The binder covers a patch of bacterial uracil-DNA glycosylase made of two tryptophans, a short strand between them in the sequence, and neighbouring proline-containing loops. Structures and outcomes here are all predicted by computation, so nothing said about binding has been measured.

Target sequence: MPSQPQVPAPTAPVNCWQCRHFATSWDPALPYSCKLLGFKTRMLPSMQVMQIDGRPCQGFAPKTALPKGG

Starting minibinder, 92 residues: GPSPDDVMLRILLRQKRRVKRAARKSGDPRKGARVARKIKRNMKKIRRIFKAEGLSEEDFEDFKDNLNDLLDEFIDAVDNGDDKKVEEILKN

A model of the two together, with the target as the first chain:
């Protein structure tokens, strides 16, 4: 059998609340938004991407690195 | 029990309603901005709810950052006299 290659496990769900593209919106029907994907949603944008595309969000970008120790 | 996302959404909607209600009842958006500032200064109640629901300190800090940004959007619109933005926020 071939040696086990490092096939990446599916990425863990991203945390949209930490993403620089994420914002909440004042719209009562569509409380979440993703500026990268350009839409507002009722579910977290990453969950909507998974539901539609069957794959994790590929555009996650954390809002901040820690000021030091990073 | 409710999921962490449900808890966070519930709290978010409640804070939005408090701000909008203050502005609408008085007819003065500055009263809404006052409530928004009060929410930003008094996150202790929200932190207690997170703890009671079993959410982490990291979850709370992430939520707080996003709630602060949302509230700042309204506060800044009011303070800068951006009536179009204020009307848009208060429309619903």

The binder meets this patch mainly with helices 1 and 3. Its M8, D62, F63 and N66 gather around target W17, while its K16, V19, K20, L70, L71 and F74, joined by I89 from helix 4, surround target W26. Binder L9 rests against target P31 and Y32. Each design is made from, and compared with, the parent sequence, meaning the best one so far.

## Design 1

D69E + L71M leaves the modelled interaction about the same. Both sites are on binder helix 3. Position 69 makes no lasting contact with either acidic side chain, and methionine at 71 lies against target W26 as leucine did. One flexible hydrophobic side chain appears able to stand in for the other. The parent sequence is kept.

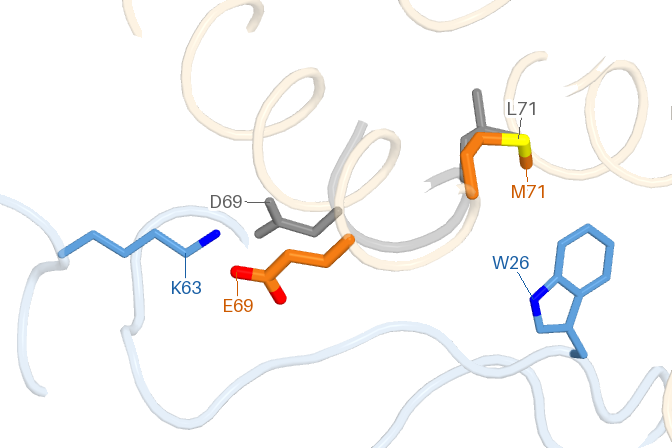
L71M and D69E near target W26 and K63, with old side chains in gray, new ones in orange and target residues in blue. Only one of the repeated predictions is pictured each time, with dashes for its possible hydrogen bonds; only those that persist from model to model count as bonds in the text.

## Design 2

With L9F + L70F, the modelled interaction gets weaker. In the parent, L9 on helix 1 touches target P31 and Y32, and L70 on helix 3 fits against target S25 and W26, with a backbone hydrogen bond to W26. The variant cannot be placed reliably, so its contacts are unknown. A rigid ring may be too bulky at one or both sites, and neither substitution is kept.

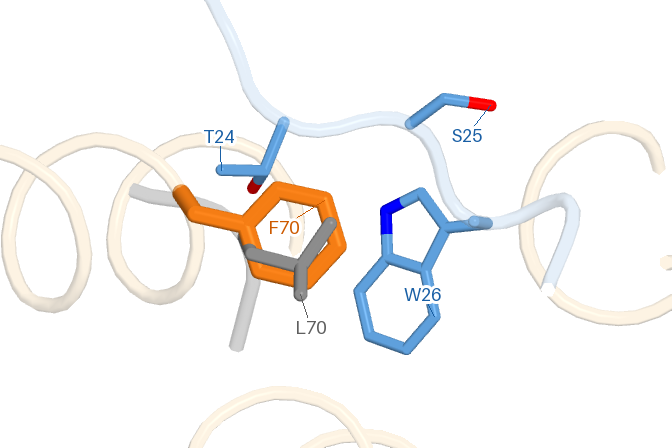
L70F beside target T24, S25 and W26.

## Design 3

I39M + K40F makes no appreciable difference to the modelled interaction. These helix 2 positions have no consistent contact with the target before or after, which probably explains the indifference. Elsewhere, binder L71 loses its contact with target W26 at no evident cost. The parent sequence stands.

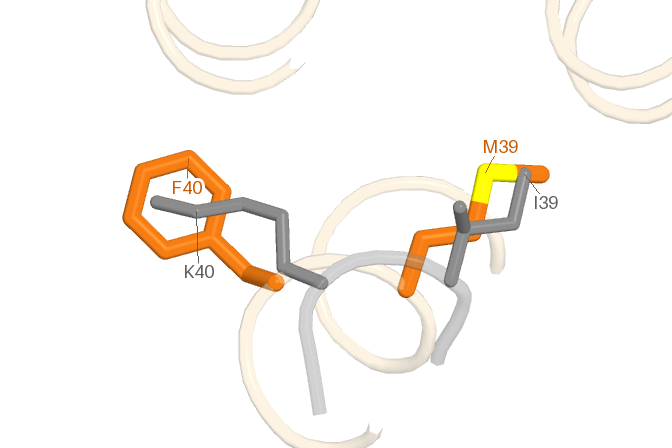
I39M and K40F, with no target residue near enough to draw.

## Design 4

L9V + E73V weakens the modelled interaction. In the parent, L9 reaches target P31 and Y32, whereas E73 on helix 3 only grazes target W26. Valine is shorter than either and less comfortable in a helix. Lost reach or a less stable helix could be responsible, but there is no dependable binding geometry to check. Both substitutions are dropped.

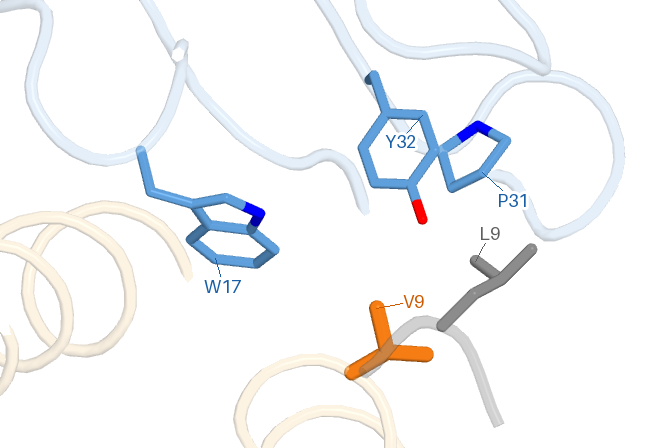
L9V with target W17, P31 and Y32.

## Design 5

After D5L + K20M, the modelled interaction is weaker. On helix 1 of the parent, D5 lies against target L44 and K20 against target W26. Nonpolar replacements might seem to suit such partners, yet the binder's placement becomes uncertain. The contacts do not explain this result, and the parent is retained.

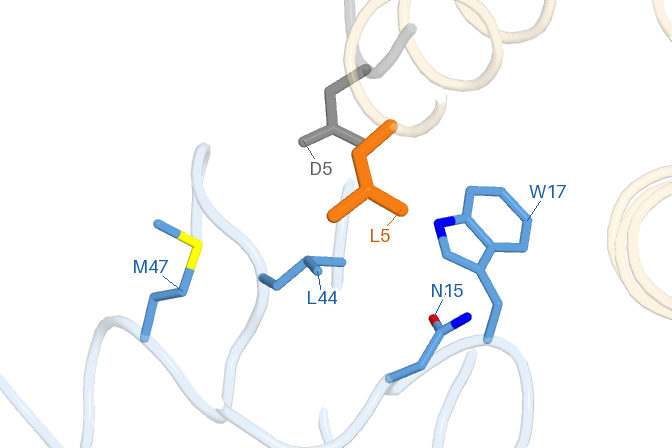
D5L among target N15, W17, L44 and M47.

## Design 6

K20N + F63E gives a weaker modelled interaction. The pair alters both tryptophan sites, since binder K20 lines target W26 and binder F63, on helix 3, lines target W17. No reliable complex emerges. Asparagine lacks lysine's long hydrocarbon stem, and glutamate puts a charge where an aromatic ring was, so either could spoil the packing. Neither is carried forward.

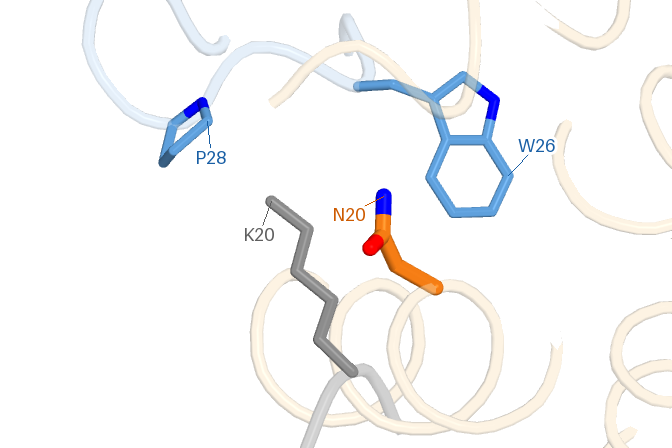
K20N next to target W26 and P28.

## Design 7

With V19W + L70I, the modelled interaction weakens. Both original residues, V19 on helix 1 and L70 on helix 3, touch target W26, and the variant finds no well-defined position on the target. A tryptophan at 19 may crowd the site, or isoleucine's branch near the backbone may fit poorly at 70. The parent stays.

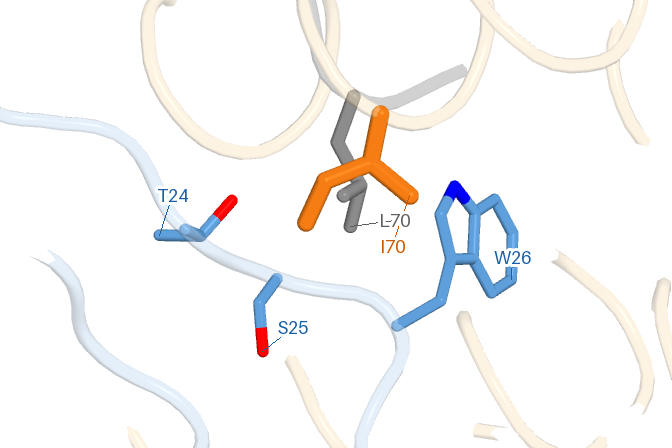
L70I near target T24, S25 and W26, with the variant superimposed on the parent's pose.

## Design 8

D5T + K16R leaves the modelled interaction essentially unchanged. On helix 1, threonine takes over the contact with target L44. Arginine keeps lysine's packing against target W26 and its hydrogen bond to the S25 backbone, and also reaches the backbone of target D27. That added bond brings no visible benefit in this pair, which is not adopted.

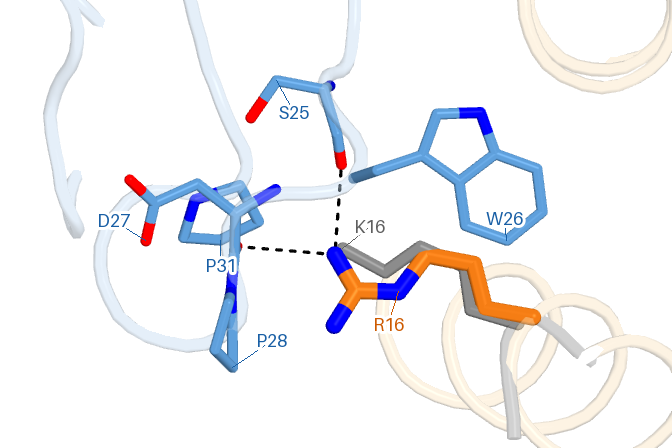
K16R alongside target S25, W26, D27, P28 and P31.

## Design 9

L9S + L70Y makes the modelled interaction far weaker. The new contacts cannot be read, because the binder has no trustworthy placement. Serine removes most of the side chain that covered target P31 and Y32, while tyrosine brings a large ring to the position beside target S25 and W26. As in design 2, an aromatic residue at 70 accompanies a loss, but position 9 changes both times, so the cause stays open. The pair is discarded.

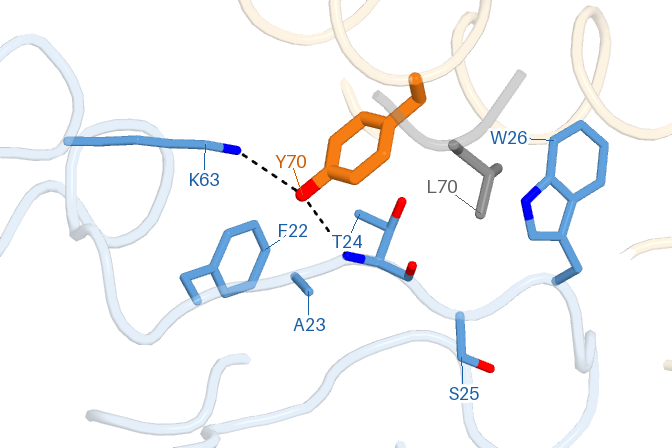
L70Y with target F22, A23, T24, S25, W26 and K63.

## Design 10

With D62N + L70K, the modelled interaction gets stronger. On helix 3, N62 still rests against target W17 and Q18, though without aspartate's hydrogen bond to Q18. K70 gives up leucine's contact with target S25 and the backbone bond to W26. It lies along target T24 and W26 and donates a hydrogen bond to the T24 backbone, a role suited to a hydrocarbon stem with an amine tip.

The surroundings shift too. Binder L13 meets target P28, and binder K16 and E73 gain hydrogen bonds to target T24 and W26, respectively. Binder V19 and L71 leave W26, and binder N92 leaves P28. The gain cannot be assigned to one substitution, and both enter the parent sequence.

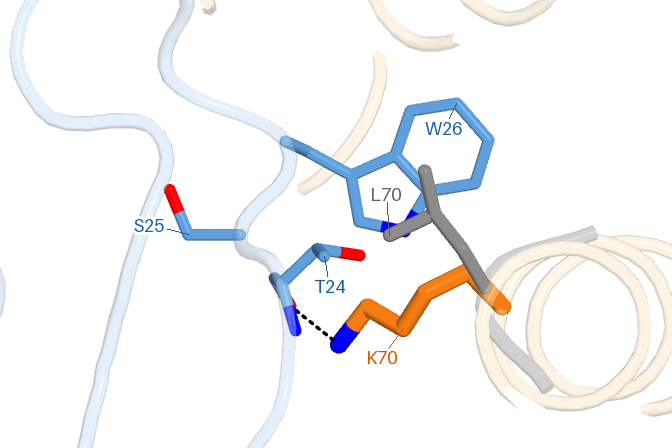
L70K beside target T24, S25 and W26.

## Design 11

L9Q + K16I strengthens the modelled interaction. Q9 preserves leucine's packing against target P31 and Y32 and adds hydrogen bonds to Y32 and the backbone of target R42. Glutamine seems long enough to cover the rings while bringing its amide to polar partners.

I16 stays against target W26 but cannot make lysine's hydrogen bonds to T24 and S25. Binder L13 picks up target P31 and binder V19 returns to W26, while binder D5 loses contacts with target W17 and L44. Both substitutions are carried into the new parent sequence.

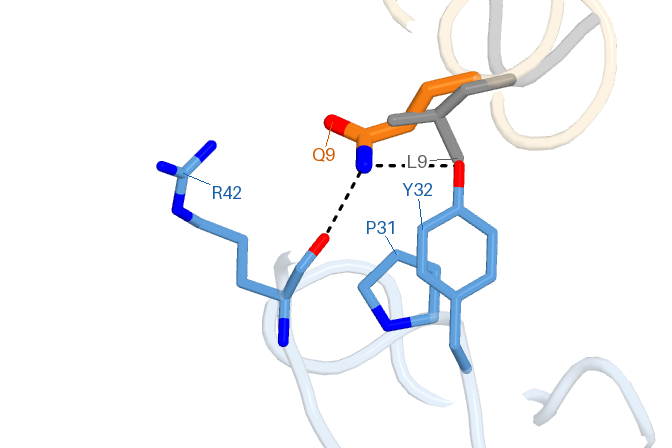
L9Q with target P31, Y32 and R42.

## Design 12

After L13K + K70P, the modelled interaction is weaker. On helix 1, K13 keeps target P28, loses P31 and brings a positive charge close to target R42. P70 still touches target W26 but loses the packing and hydrogen bond at T24, and binder E73 no longer bonds to W26. Charge repulsion and a proline disturbing helix 3 are both plausible causes. New contacts from binder D5 to target Y32 and L44 do not compensate, and the parent is kept.

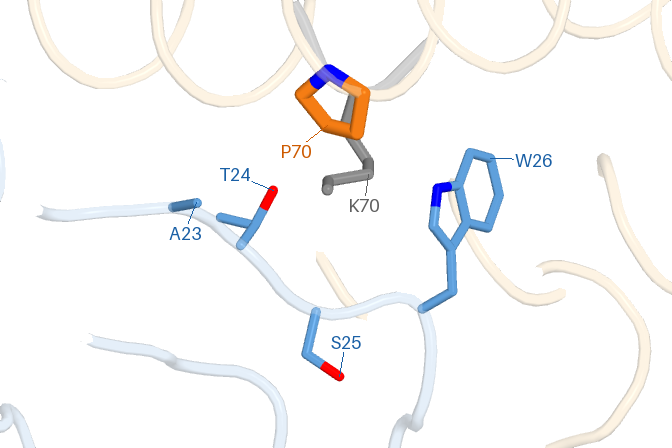
K70P near target A23, T24, S25 and W26.

## Design 13

I16K + N62D holds the modelled interaction roughly level. Both substitutions restore starting residues. K16 recovers its hydrogen bonds to target T24 and the S25 backbone, and D62 regains its bond to target Q18 while losing contact with W17. This hints that the earlier gains owe more to positions 9 and 70, although the two reversions could be offsetting each other. The parent keeps I16 and N62.

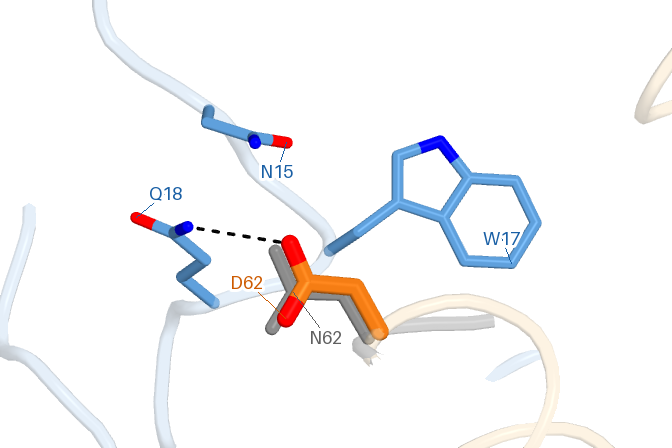
N62D beside target N15, W17 and Q18.

## Design 14

M8W + I16M yields a weaker modelled interaction. These helix 1 positions keep their partners, target W17 for position 8 and target W26 for position 16, and binder N92 gains a contact with W26. The contacts offer no clear explanation, though tryptophan may be too large for the space beside W17. Neither substitution is retained.

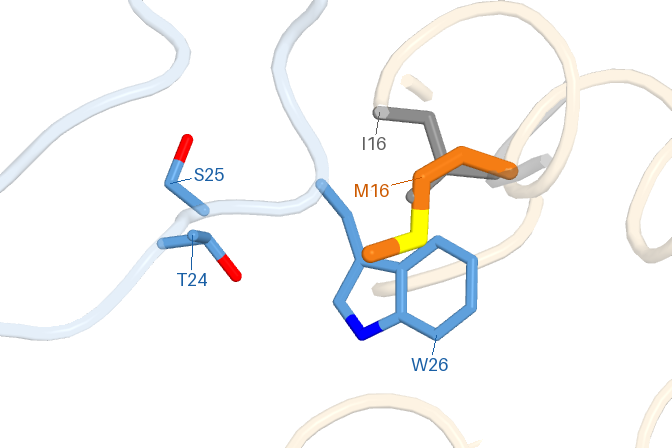
I16M with target T24, S25 and W26.

## Design 15

With L12W + L13V, the modelled interaction gets much weaker. On helix 1, L12 sits against target T24 and Y32, whereas W12 touches T24 and W17. V13 keeps leucine's partners, target P28 and P31. Binder Q9 slips off P31, while binder D5 gains a contact with target L44 and binder K70 a hydrogen bond to T24. The large ring may displace helix 1, or the smaller valine may cover the prolines less well. The parent is unchanged.

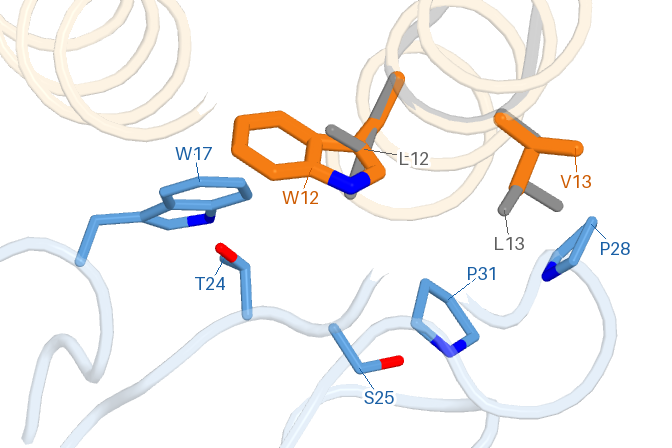
L12W and L13V near target W17, T24, S25, P28 and P31, with the old binder superimposed on the new pose.

## Design 16

Q9D + F74L has little effect on the modelled interaction. D9 loses glutamine's packing against target P31 and Y32 but still hydrogen-bonds to Y32, and it replaces the bond to the R42 backbone with a salt bridge to that target residue. The charge pairing may make up for the lost packing. On helix 3, L74 touches target W26 as phenylalanine did, and binder D5 regains target L44. The parent keeps Q9 and F74.

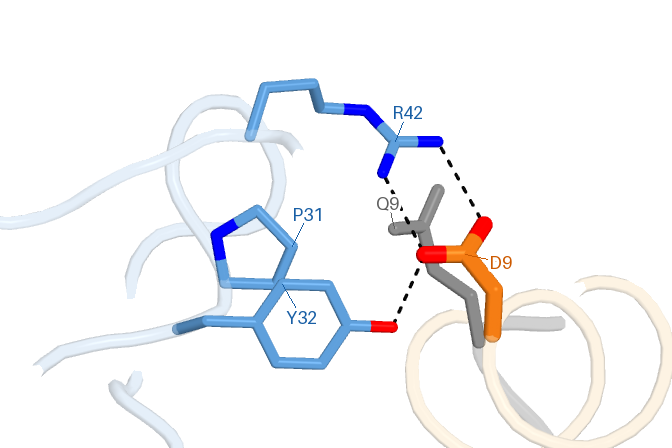
Q9D next to target P31, Y32 and R42.

## Design 17

D5E + K70L makes the modelled interaction stronger. D5 only brushes target Y32, L44 and M47, whereas glutamate, longer by a methylene group, settles against L44. Leucine at 70 gives up lysine's bond to the target T24 backbone, but fits along T24, S25 and W26 and restores the backbone hydrogen bond to W26. Binder L71 also returns to W26.

Position 70 has now changed in both directions within improving pairs, so neither leucine nor lysine is shown to be better in itself. The accompanying substitutions may decide the matter. E5 and L70 join the parent sequence.

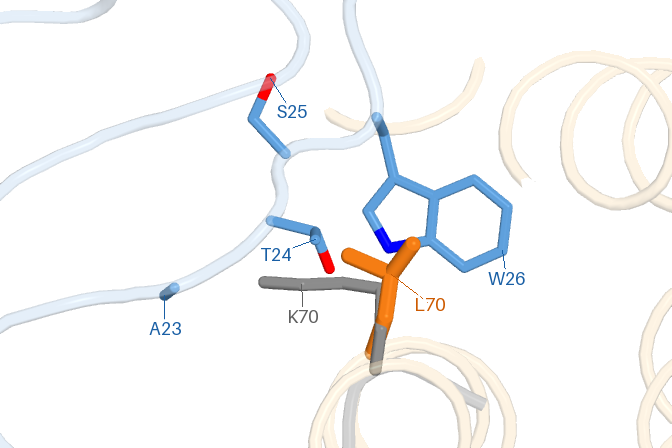
K70L alongside target A23, T24, S25 and W26.

## Design 18

I16K + N66V leaves the modelled interaction far weaker. On helix 3, N66 lies against target W17 and F22 and hydrogen-bonds to the W17 backbone and to target K63. Valine keeps the packing and adds target T24, but its side chain cannot form these bonds. K16 touches target W26, as isoleucine did, and bonds to the S25 backbone. Further away, binder Q9 loses target P31 and R42, and binder L13 loses target P28.

Since lysine at 16 is tolerated in design 13, the loss of N66 is the likelier cause, though it is not tested alone. Both substitutions are rejected.

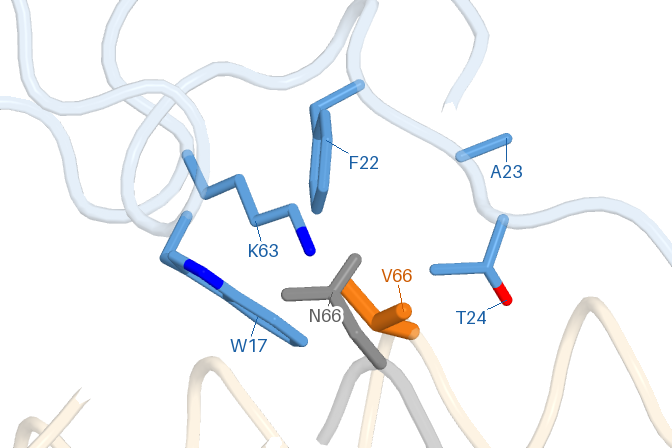
N66V among target W17, F22, A23, T24 and K63.

## What the target wants

The best sequence is that of design 17, whose modelled interaction is far stronger than the starting binder's and whose interface is predicted with confidence. It differs from the start by D5E + L9Q + K16I + D62N.

Final sequence: GPSPEDVMQRILLRQIRRVKRAARKSGDPRKGARVARKIKRNMKKIRRIFKAEGLSEEDFENFKDNLNDLLDEFIDAVDNGDDKKVEEILKN

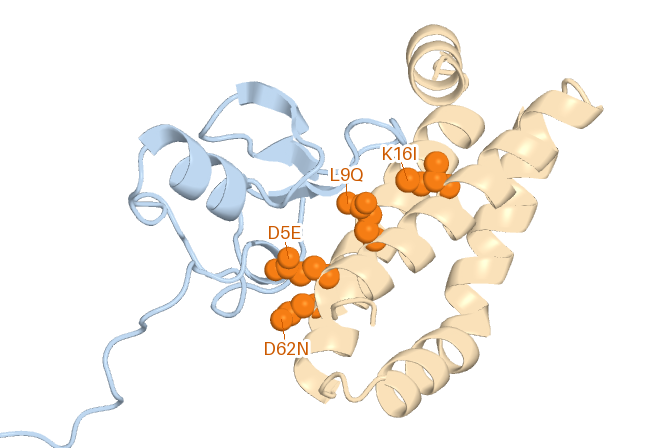
The whole final complex, with the target in pale blue, the binder in pale orange and side chains that differ from the start as orange spheres.

The predictions favor a binder that encloses both target tryptophans. Around W26, that means hydrophobic side chains at binder I16, V19, L70, L71, F74 and I89, with K20 and E73 supplying hydrogen bonds. There is some latitude: lysine is compatible with positions 16 and 70, methionine with 71 and leucine with 74. Around W17, they favor packing from binder M8, N62 and F63, an E58 hydrogen bond to neighbouring target Q18, and a small amide at 66 that can bond to the W17 backbone and target K63.

Along helix 1, the favored residue at position 9 is polar and reaches target Y32 and R42, as glutamine or aspartate does. Leucines at 12 and 13 cover target T24, P28 and P31, and glutamate at 5 reaches target L44.

The cautions are inferences, because every substitution comes in a pair. The predictions disfavor tryptophan at binder positions 8, 12 and 19, and aromatic residues, isoleucine or proline at 70. They also argue against phenylalanine, valine or serine at 9, a positive charge at 13 near target R42, and giving up binder K20, F63 or N66.